Student: Which surface does this minibinder cover? The target is the cyclin-dependent kinases regulatory subunit from Alveolata.

Target sequence: MIRQQPDKPEYSERYLDDQFEYRYVVLPREMANELKNKGKLKEEEWRGMGITQSRGWEHYGFHKAEPHILLFKRPLGTDPKTGLVSDELFKQHELKAQEQREKFLSTLVM

Starting binder, 76 residues: PLSRRASRRTKERLRRELGRRADVLIESIVLFRAGRPAADSPLAQQFAGMTIPEYFAFLAFVERFIEQLDRELAAQ

A model of the two together, with the target as the first chain:
């Protein structure tokens, strides 16, 4: 179980859907206080705070109920050294994601 | 994509249903992290028994559908 407010950033294991891989990062109180009223952070901003992870991660939001938890994503197939993914691979995953989304939504509407 | 085939009214209904599920998952994550049992609601019980990565993955999955629907509703 992950601690509520750790002494240093805590990094989740990666988790996936059909288009992206994800990670959440639980911030210490002092770092979280620095982010009050800030929106999405650019890579240089969250790296400058001391968040350390490979290339390609995009900060896309905060966990709404616990805003000291930062949410990151990157496309499946992203090269961790460069942060890049080929257009072809991205398009393949995007098509797959649309198909699986339609299947899920059809089960939801019943 | 699914949204091109569904009416605007259907898309709005799906958006609300996905929003309800996102709200339940958000609360479930809080409870799990606090070591508390899942809430009593039917949706929370439907999701009970998941691990913390599974909760976050499902929430991310639901939120991506919401984002897609929001883009499509904004496009007309």
């Amino acid at each position: 179980m992950i601690r509520q407010q750790p002494d240093k950033p805590e990094y989740s294991e990666r988790y996936l859907d059909d288009q992206f891989e994800y990670r959440y990062v639980v911030l210490p109180r002092e770092m979280a206080n620095e982010l009050k009223n800030k929106g999405k952070l650019k890579e240089e901003e969250w790296r400058g705070m001391g968040i350390t992870q490979s290339r390609g991660w995009e900060h896309y939001g905060f966990h709404k109920a616990e805003p000291h938890i930062l949410l990151f994503k990157r496309p499946l197939g992203t090269d961790p050294k460069t942060g890049l993914v080929s257009d072809e691979l991205f398009k393949q995953h995007e098509l797959k994601a649309q198909e699986q989304r339609e299947k899920f939504l059809s089960t939801l509407v019943m | 994509p699914l949204s091109r085939r569904a009416s605007r009214r259907t898309k709005e209904r799906l958006r609300r249903e996905l929003g309800r599920r996102a709200d339940v998952l958000i609360e479930s994550i809080v409870l799990f992290r606090a070591g508390r049992p899942a809430a009593d609601s039917p949706l929370a019980q439907q999701f009970a028994g998941m691990t913390i990565p599974e909760y976050f993955a499902f929430l991310a999955f639901v939120e991506r559908f919401i984002e897609q629907l929001d883009r499509e509703l904004a496009a007309q």

Tutor: It covers a sheet bearing the target's Tyr22, Tyr24 and Leu71, the neighboring loops with Tyr15, Asp17, His63 and Glu66, and a helical stretch from Arg101 to Val109. The binder meets them mainly with its first and third helices. Every structure and every effect on binding here comes from a computer prediction, not a measurement. Each mutant is compared with the parent, meaning the best design so far.

Student: What happens when the binder's Ile26 goes to Phe?

Tutor: Predicted binding is greatly reduced. Ile26, in the first helix, rests against the target's His63, Lys64 and Ala65. With Phe, the binder cannot be placed reliably, so there are no new contacts to read. The rigid ring may be too bulky beside that loop.

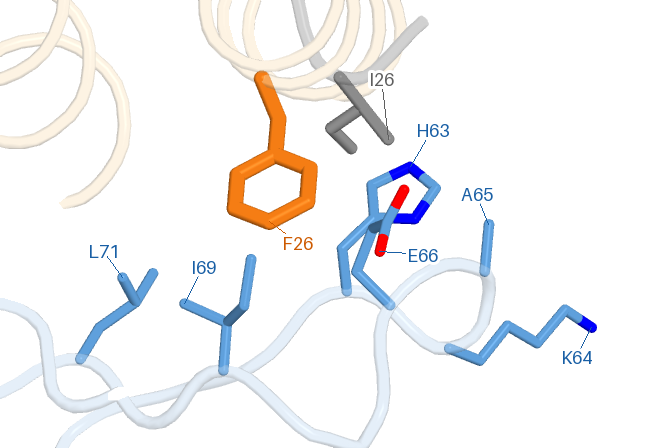
Ile26 to Phe, with the old side chain in gray, the new one in orange, and target residues including His63, Lys64 and Ala65 in blue. Each close-up shows one of several predicted models, with close polar atoms joined by dashes; the description keeps to bonds found in a majority of the models.

Student: How about Leu18 to Phe, Arg33 to Gln and Phe65 to Asp together?

Tutor: That mutant ranks far lower, and its position on the target is uncertain. In the parent, Leu18 and Phe65 both touch the target helix around Phe104, while Arg33 forms a salt bridge with the target's Glu66. Crowding, a lost charge pair or an acid beside nonpolar side chains could each contribute.

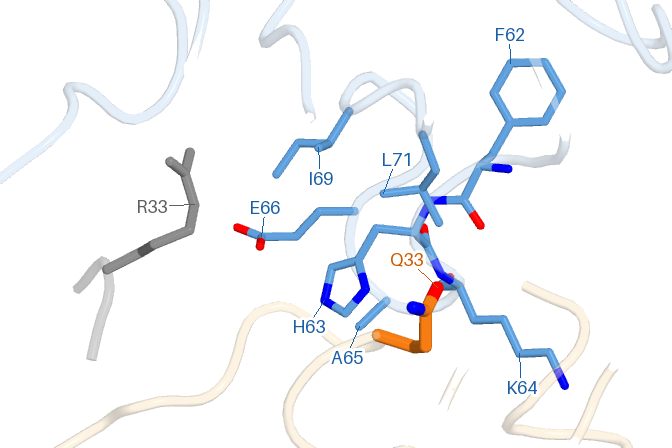
Arg33 to Gln, overlaid on the parent's pose, near the target's Glu66 and Ile69.

Student: And Ala57 to Met?

Tutor: It is predicted to be very harmful. Ala57, in the third helix, sets its methyl group against the target's Tyr15. No dependable complex emerges with Met, which suggests there is little room for a long side chain.

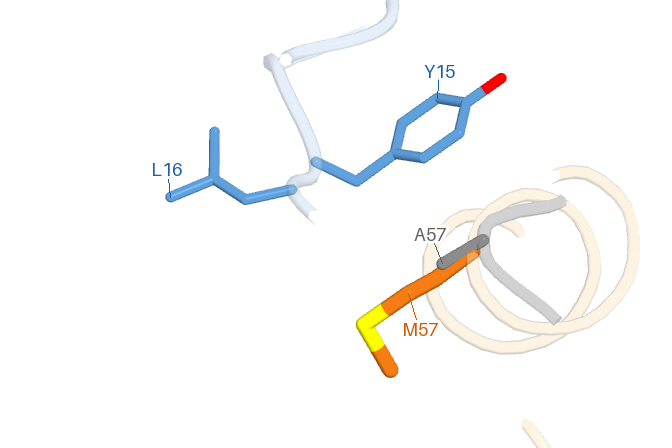
Ala57 to Met beside the target's Tyr15 and Leu16.

Student: What does Phe65 to Lys do?

Tutor: The swap is computed to be strongly unfavorable. Phe65 reaches from the third helix to the target's Arg101, Phe104 and Leu105, whereas the mutant has no settled placement. Lys would bring a positive charge close to an arginine and two hydrophobic residues, probably a poor match.

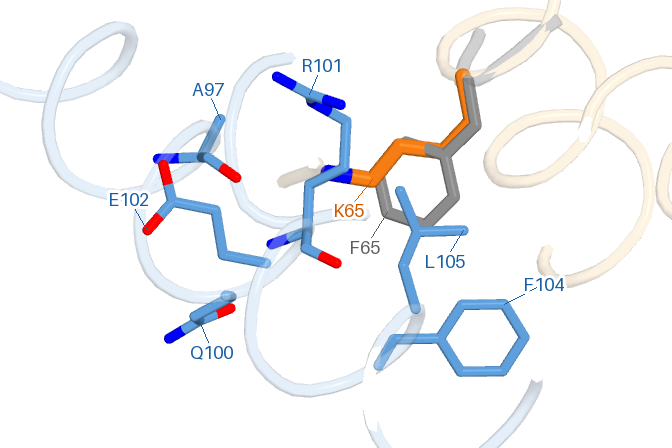
Phe65 to Lys, overlaid on the parent's pose, with the target's Arg101, Phe104 and Leu105.

Student: Suppose Pro1 goes to Ser, Leu18 to Ala and Arg64 to Ser?

Tutor: Predicted binding is sharply reduced, and the docking becomes unclear. Pro1 only grazes the target's Glu102, but Leu18 covers its Phe104 and Leu108. Arg64 forms a salt bridge with the target's Asp17, hydrogen-bonds to Gln19 and lies against Phe20. Shortening Leu18 and Arg64 plausibly gives up those contacts, though the effects cannot be separated.

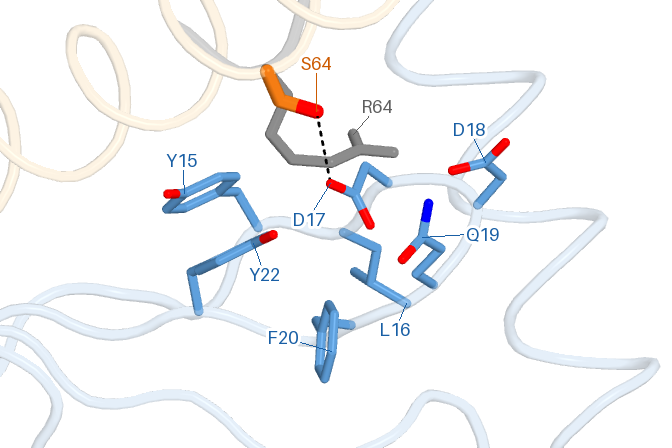
Arg64 to Ser near the target's Asp17, Gln19 and Phe20.

Student: What about Pro1 to Tyr by itself?

Tutor: Predicted binding is essentially unchanged, so the parent stays. Tyr makes fuller contact with the target's Glu102. Elsewhere, the binder's Ile52 meets the target's Tyr24, while Arg64 nears the like charge of the target's Arg101. Extra contact at a presumably mobile chain end may be worth little.

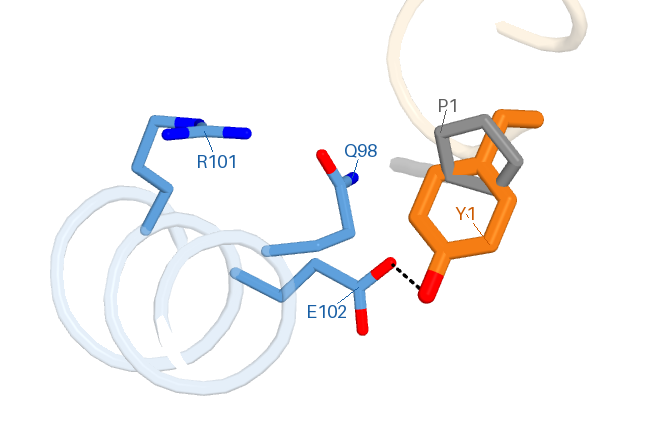
Pro1 to Tyr beside the target's Gln98, Arg101 and Glu102.

Student: And next door, Leu2 to Phe?

Tutor: It is predicted to be harmless, without a gain, and is not kept. Both side chains reach from the opening loop to the target's Leu105, so either hydrophobic group seems to serve. The backbone hydrogen bond to the target's Glu102 disappears, while the binder's Arg13 and Leu14 pick up the target's Met110.

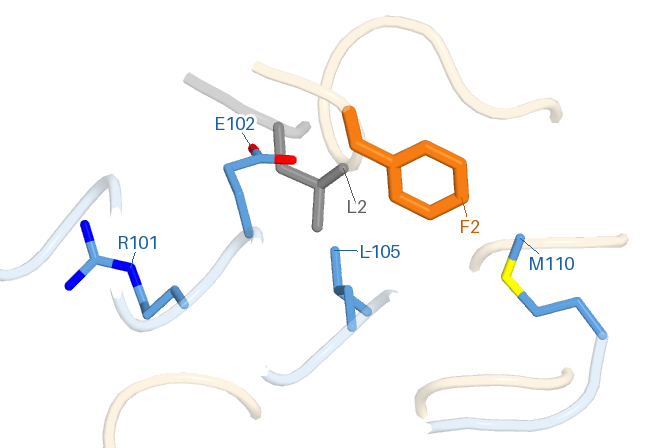
Leu2 to Phe with the target's Glu102, Leu105 and Met110.

Student: How does Phe65 to Thr fare?

Tutor: It ranks far higher and becomes the parent. Thr still touches the target's Arg101 and Leu105 but no longer Phe104, and the binder's Arg64 comes close to Arg101. Those contacts don't explain the gain. Perhaps a small, neutral residue lets the helices settle together, avoiding both the bulk of Phe and the charge of Lys or Asp.

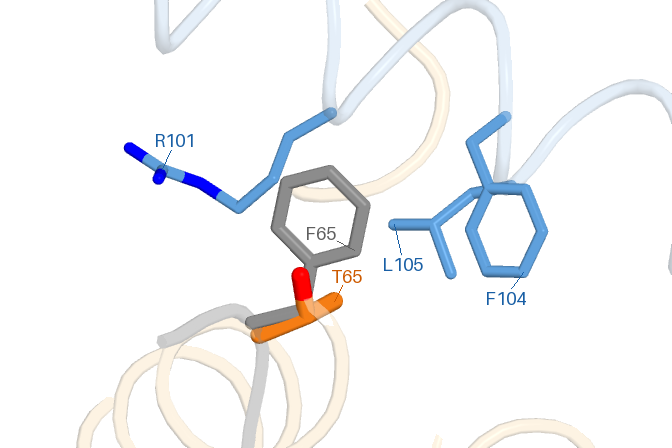
Phe65 to Thr facing the target's Arg101, Phe104 and Leu105.

Student: On that parent, what of Arg21 to Ile, Ala60 to Glu and Arg64 to His?

Tutor: The set is computed to be highly unfavorable, leaving no trustworthy arrangement. Arg21 only brushes the target's Phe104 and Leu108. Ala60 sits against the target's Tyr22, to which Arg64 also hydrogen-bonds in this parent. His is shorter than Arg and mostly neutral, so it may lose the bridge to the target's Asp17, while Glu adds bulk and negative charge nearby.

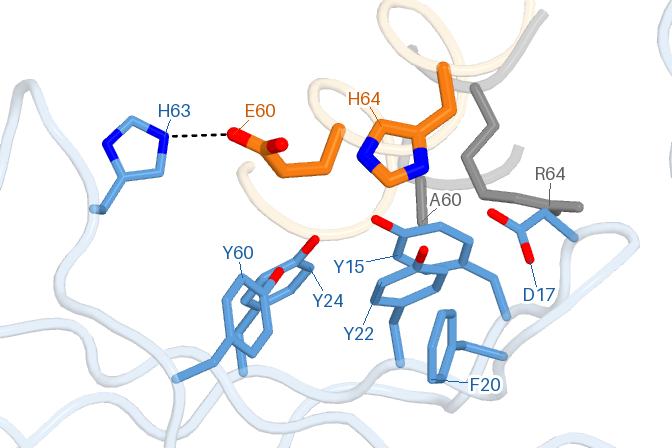
Arg64 to His and Ala60 to Glu near the target's Asp17, Phe20 and Tyr22.

Student: What follows from Leu2 to Tyr, Leu14 to Phe and Ala60 to Phe?

Tutor: The mutant ranks much lower, and the binder shifts. Tyr2 trades the target's Ser106 and Val109 for Leu105 and a hydrogen bond to Arg101. Phe14 keeps the target's Leu105 but exchanges Leu108 and Val109 for Met110. Phe60 spreads beyond the target's Tyr22 to Tyr15, Arg23 and Tyr24. Meanwhile, the binder's Ile26 and Ile29 lose contacts with the target's His63 loop. The larger rings seem to gain local contact at the expense of overall fit.

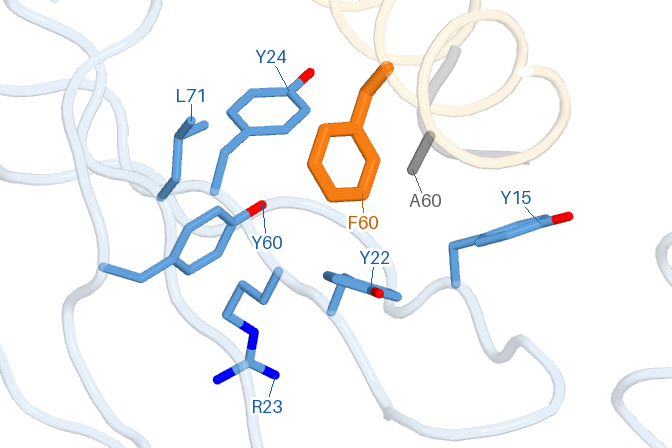
Ala60 to Phe among the target's Tyr15, Tyr22, Arg23 and Tyr24.

Student: What about Ile26 to Asp?

Tutor: Predicted binding is improved, and the swap is carried forward. Asp26 lets go of the target's Lys64 and Ala65 but stays against His63, adding a backbone hydrogen bond. The binder's Asp23 now forms a salt bridge with Lys64, and its Gln68 hydrogen-bonds to the target's Arg101, although its Glu72 approaches the similarly charged Glu102. A short acidic residue may suit this partly basic loop better than Ile or the bulkier Phe.

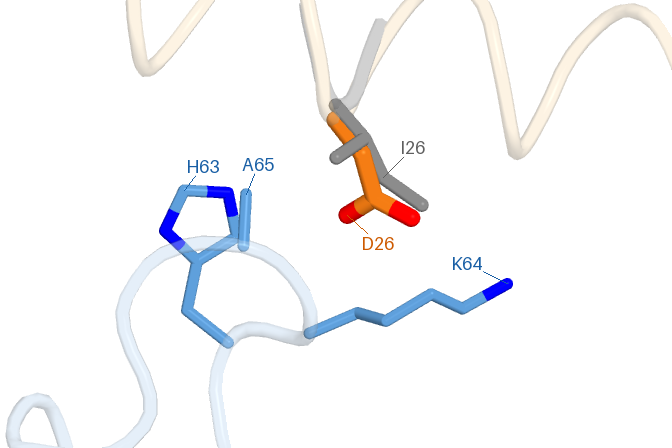
Ile26 to Asp beside the target's His63, Lys64 and Ala65.

Student: And Pro1 to Ser, Phe32 to Ala and Gln68 to His?

Tutor: Together they are predicted to be helpful, and all three enter the parent. Ser1 touches the target's Glu102 as Pro did, and position 32 has no consistent target contact either way. His68 keeps the hydrogen bond to the target's Arg101 and also leans against that residue. The binder's Glu72 is no longer close to Glu102. Either change could help, but no single swap can take the credit.

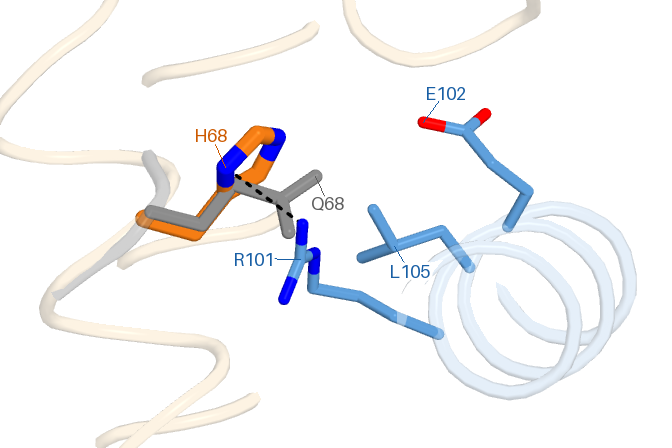
Gln68 to His with the target's Arg101, Glu102 and Leu105.

Student: What does Phe56 to Val do?

Tutor: Predicted binding is heavily reduced. Phe56, in the third helix, spans the target's Tyr15, Tyr24, His63 and Leu71, while Val reaches only the tyrosines. Other contacts slip too, including the hydrogen bond from His68 to the target's Arg101. The ring apparently fills a broad hydrophobic site and steadies the rest of the binder.

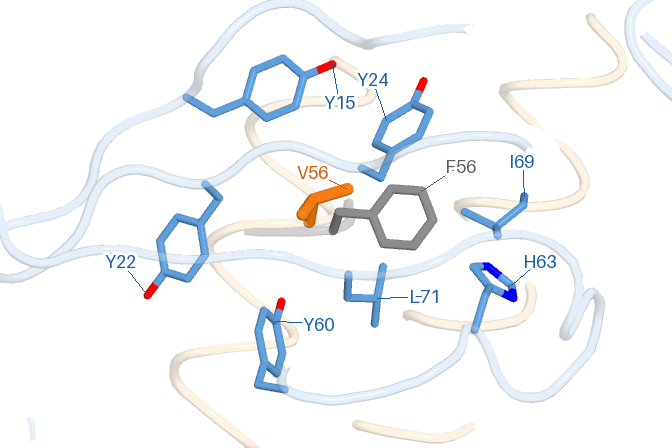
Phe56 to Val among the target's Tyr15, Tyr24, His63 and Leu71.

Student: How do Ile29 to Val, Pro53 to Asp and Arg64 to Ile turn out?

Tutor: This mutant ranks far below the parent, with no reliable geometry to inspect. Val could shorten Ile29's reach to the target's His63. Pro53 lies against the target's Glu13 and Tyr15, where Asp might be repelled by the glutamate. Ile cannot make Arg64's salt bridge or side-chain hydrogen bonds. Any of these might be responsible.

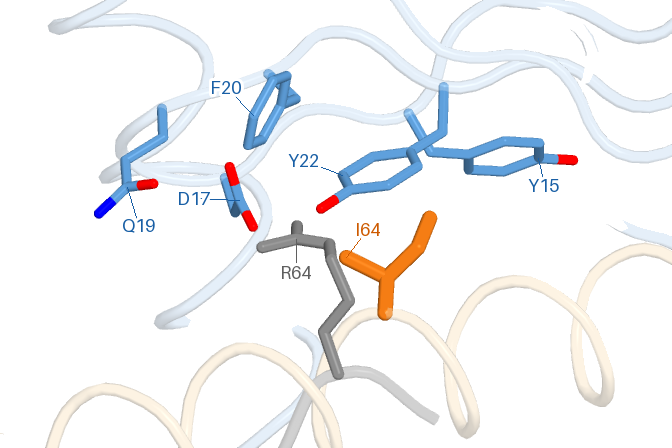
Arg64 to Ile near the target's Asp17, Gln19, Phe20 and Tyr22.

Student: And Pro53 to Phe alone?

Tutor: It is computed to be very unfavorable. Phe leaves the target's Glu13 and Tyr15 for Glu10, Tyr11 and Ser12. The binder moves, and its Leu2 and Ser3 lose contacts with the target helix. Compact proline may both fit this spot and shape the early part of the third helix.

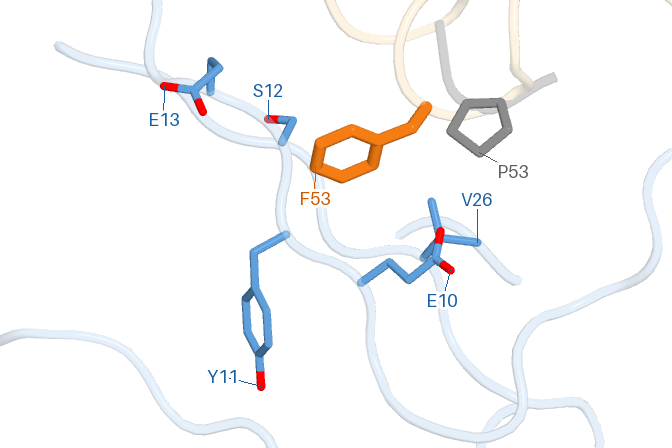
Pro53 to Phe, with the parent overlaid on the new pose, near the target's Glu10, Tyr11, Ser12 and Glu13.

Student: What happens with Gly35 to Tyr?

Tutor: The swap is predicted to be severely harmful, and the binder's placement becomes doubtful. Gly35 sits in a loop with no regular target contact, so contacts offer no explanation. Glycine allows backbone angles that other residues resist, which this loop may need.

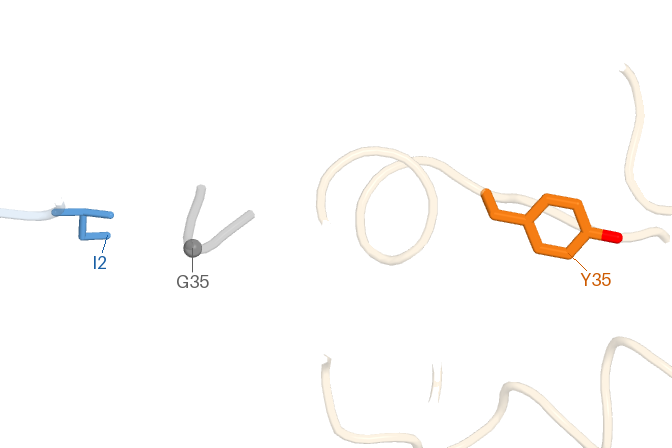
Gly35 to Tyr, overlaid on the parent's pose, with the target's Ile2.

Student: What about Ala60 to Leu, Phe61 to Ala and Leu69 to His?

Tutor: Predicted binding is much reduced, and no clear complex forms. Leu may crowd the target's Tyr22, where Ala60 fits. Removing the Phe61 ring would uncover the target's Gln100, Arg101 and Phe104, and His69 would offer the target's Leu105 a more polar partner than Leu. Their separate shares are unknown.

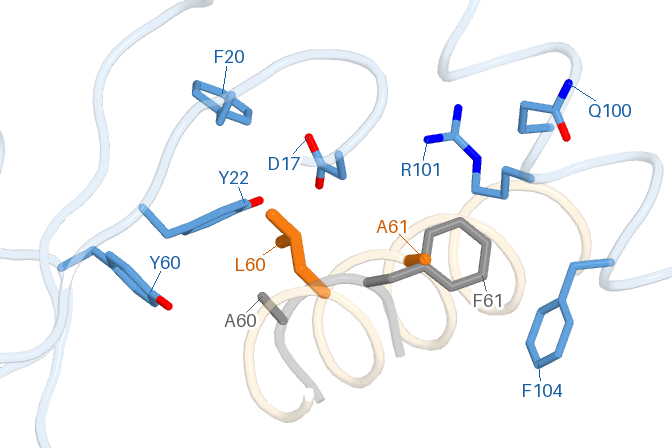
Phe61 to Ala and Ala60 to Leu, overlaid on the parent's pose, with the target's Tyr22, Gln100, Arg101 and Phe104.

Student: And Ala34 to Asn?

Tutor: It ranks about level with the parent and is not adopted. Neither residue makes lasting contact with the target from this spot late in the first helix, which probably explains the tolerance.

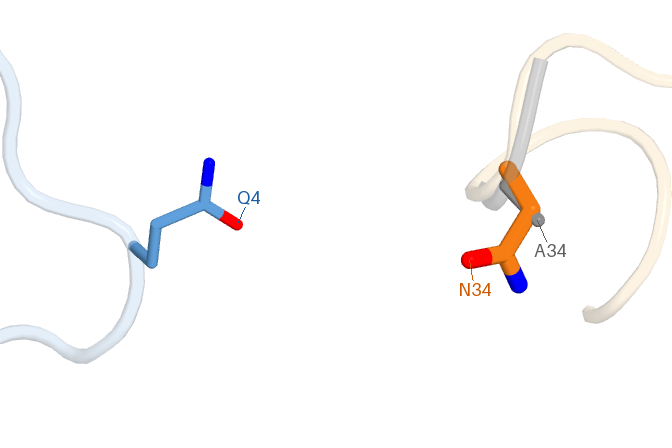
Ala34 to Asn with the target's Gln4.

Student: Which design is best overall?

Tutor: The one combining Phe65 to Thr, Ile26 to Asp, Pro1 to Ser, Phe32 to Ala and Gln68 to His. It ranks far higher than the start, and its interface is predicted with confidence.

Its sequence: SLSRRASRRTKERLRRELGRRADVLDESIVLARAGRPAADSPLAQQFAGMTIPEYFAFLAFVERTIEHLDRELAAQ

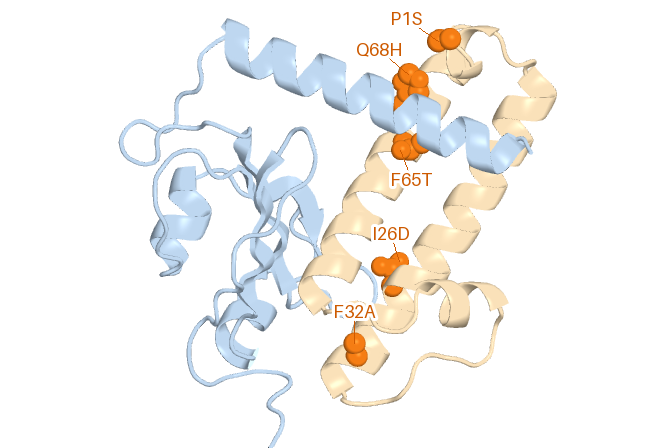
The whole final complex, with the target in pale blue, the binder in pale orange and the side chains that differ from the start as orange spheres.

Student: So what does this target want from a binder?

Tutor: On the sheet and nearby loops, the predictions favor a large aromatic at binder position 56, flanked by compact Pro53 and Ala57. Small Ala60 and an Arg64 paired with the target's Asp17 also look preferred, though those positions change only alongside others. At the loop from the target's His63 to Glu66, the favored design has short, polar Asp26, hydrophobic Ile29 and Val30, and salt bridges from Asp23 and Arg33.

Along the target helix, the predictions favor small, neutral Thr at binder position 65. Around it, the binder's Leu2, Leu14, Leu18, Phe58, Phe61 and Leu69 supply hydrophobic cover, and His68 hydrogen-bonds to the target's Arg101. They argue against bulky replacements at binder positions 26, 53 and 57, a charge at 65, shrinking Phe56, and putting a large residue in place of the loop's Gly35.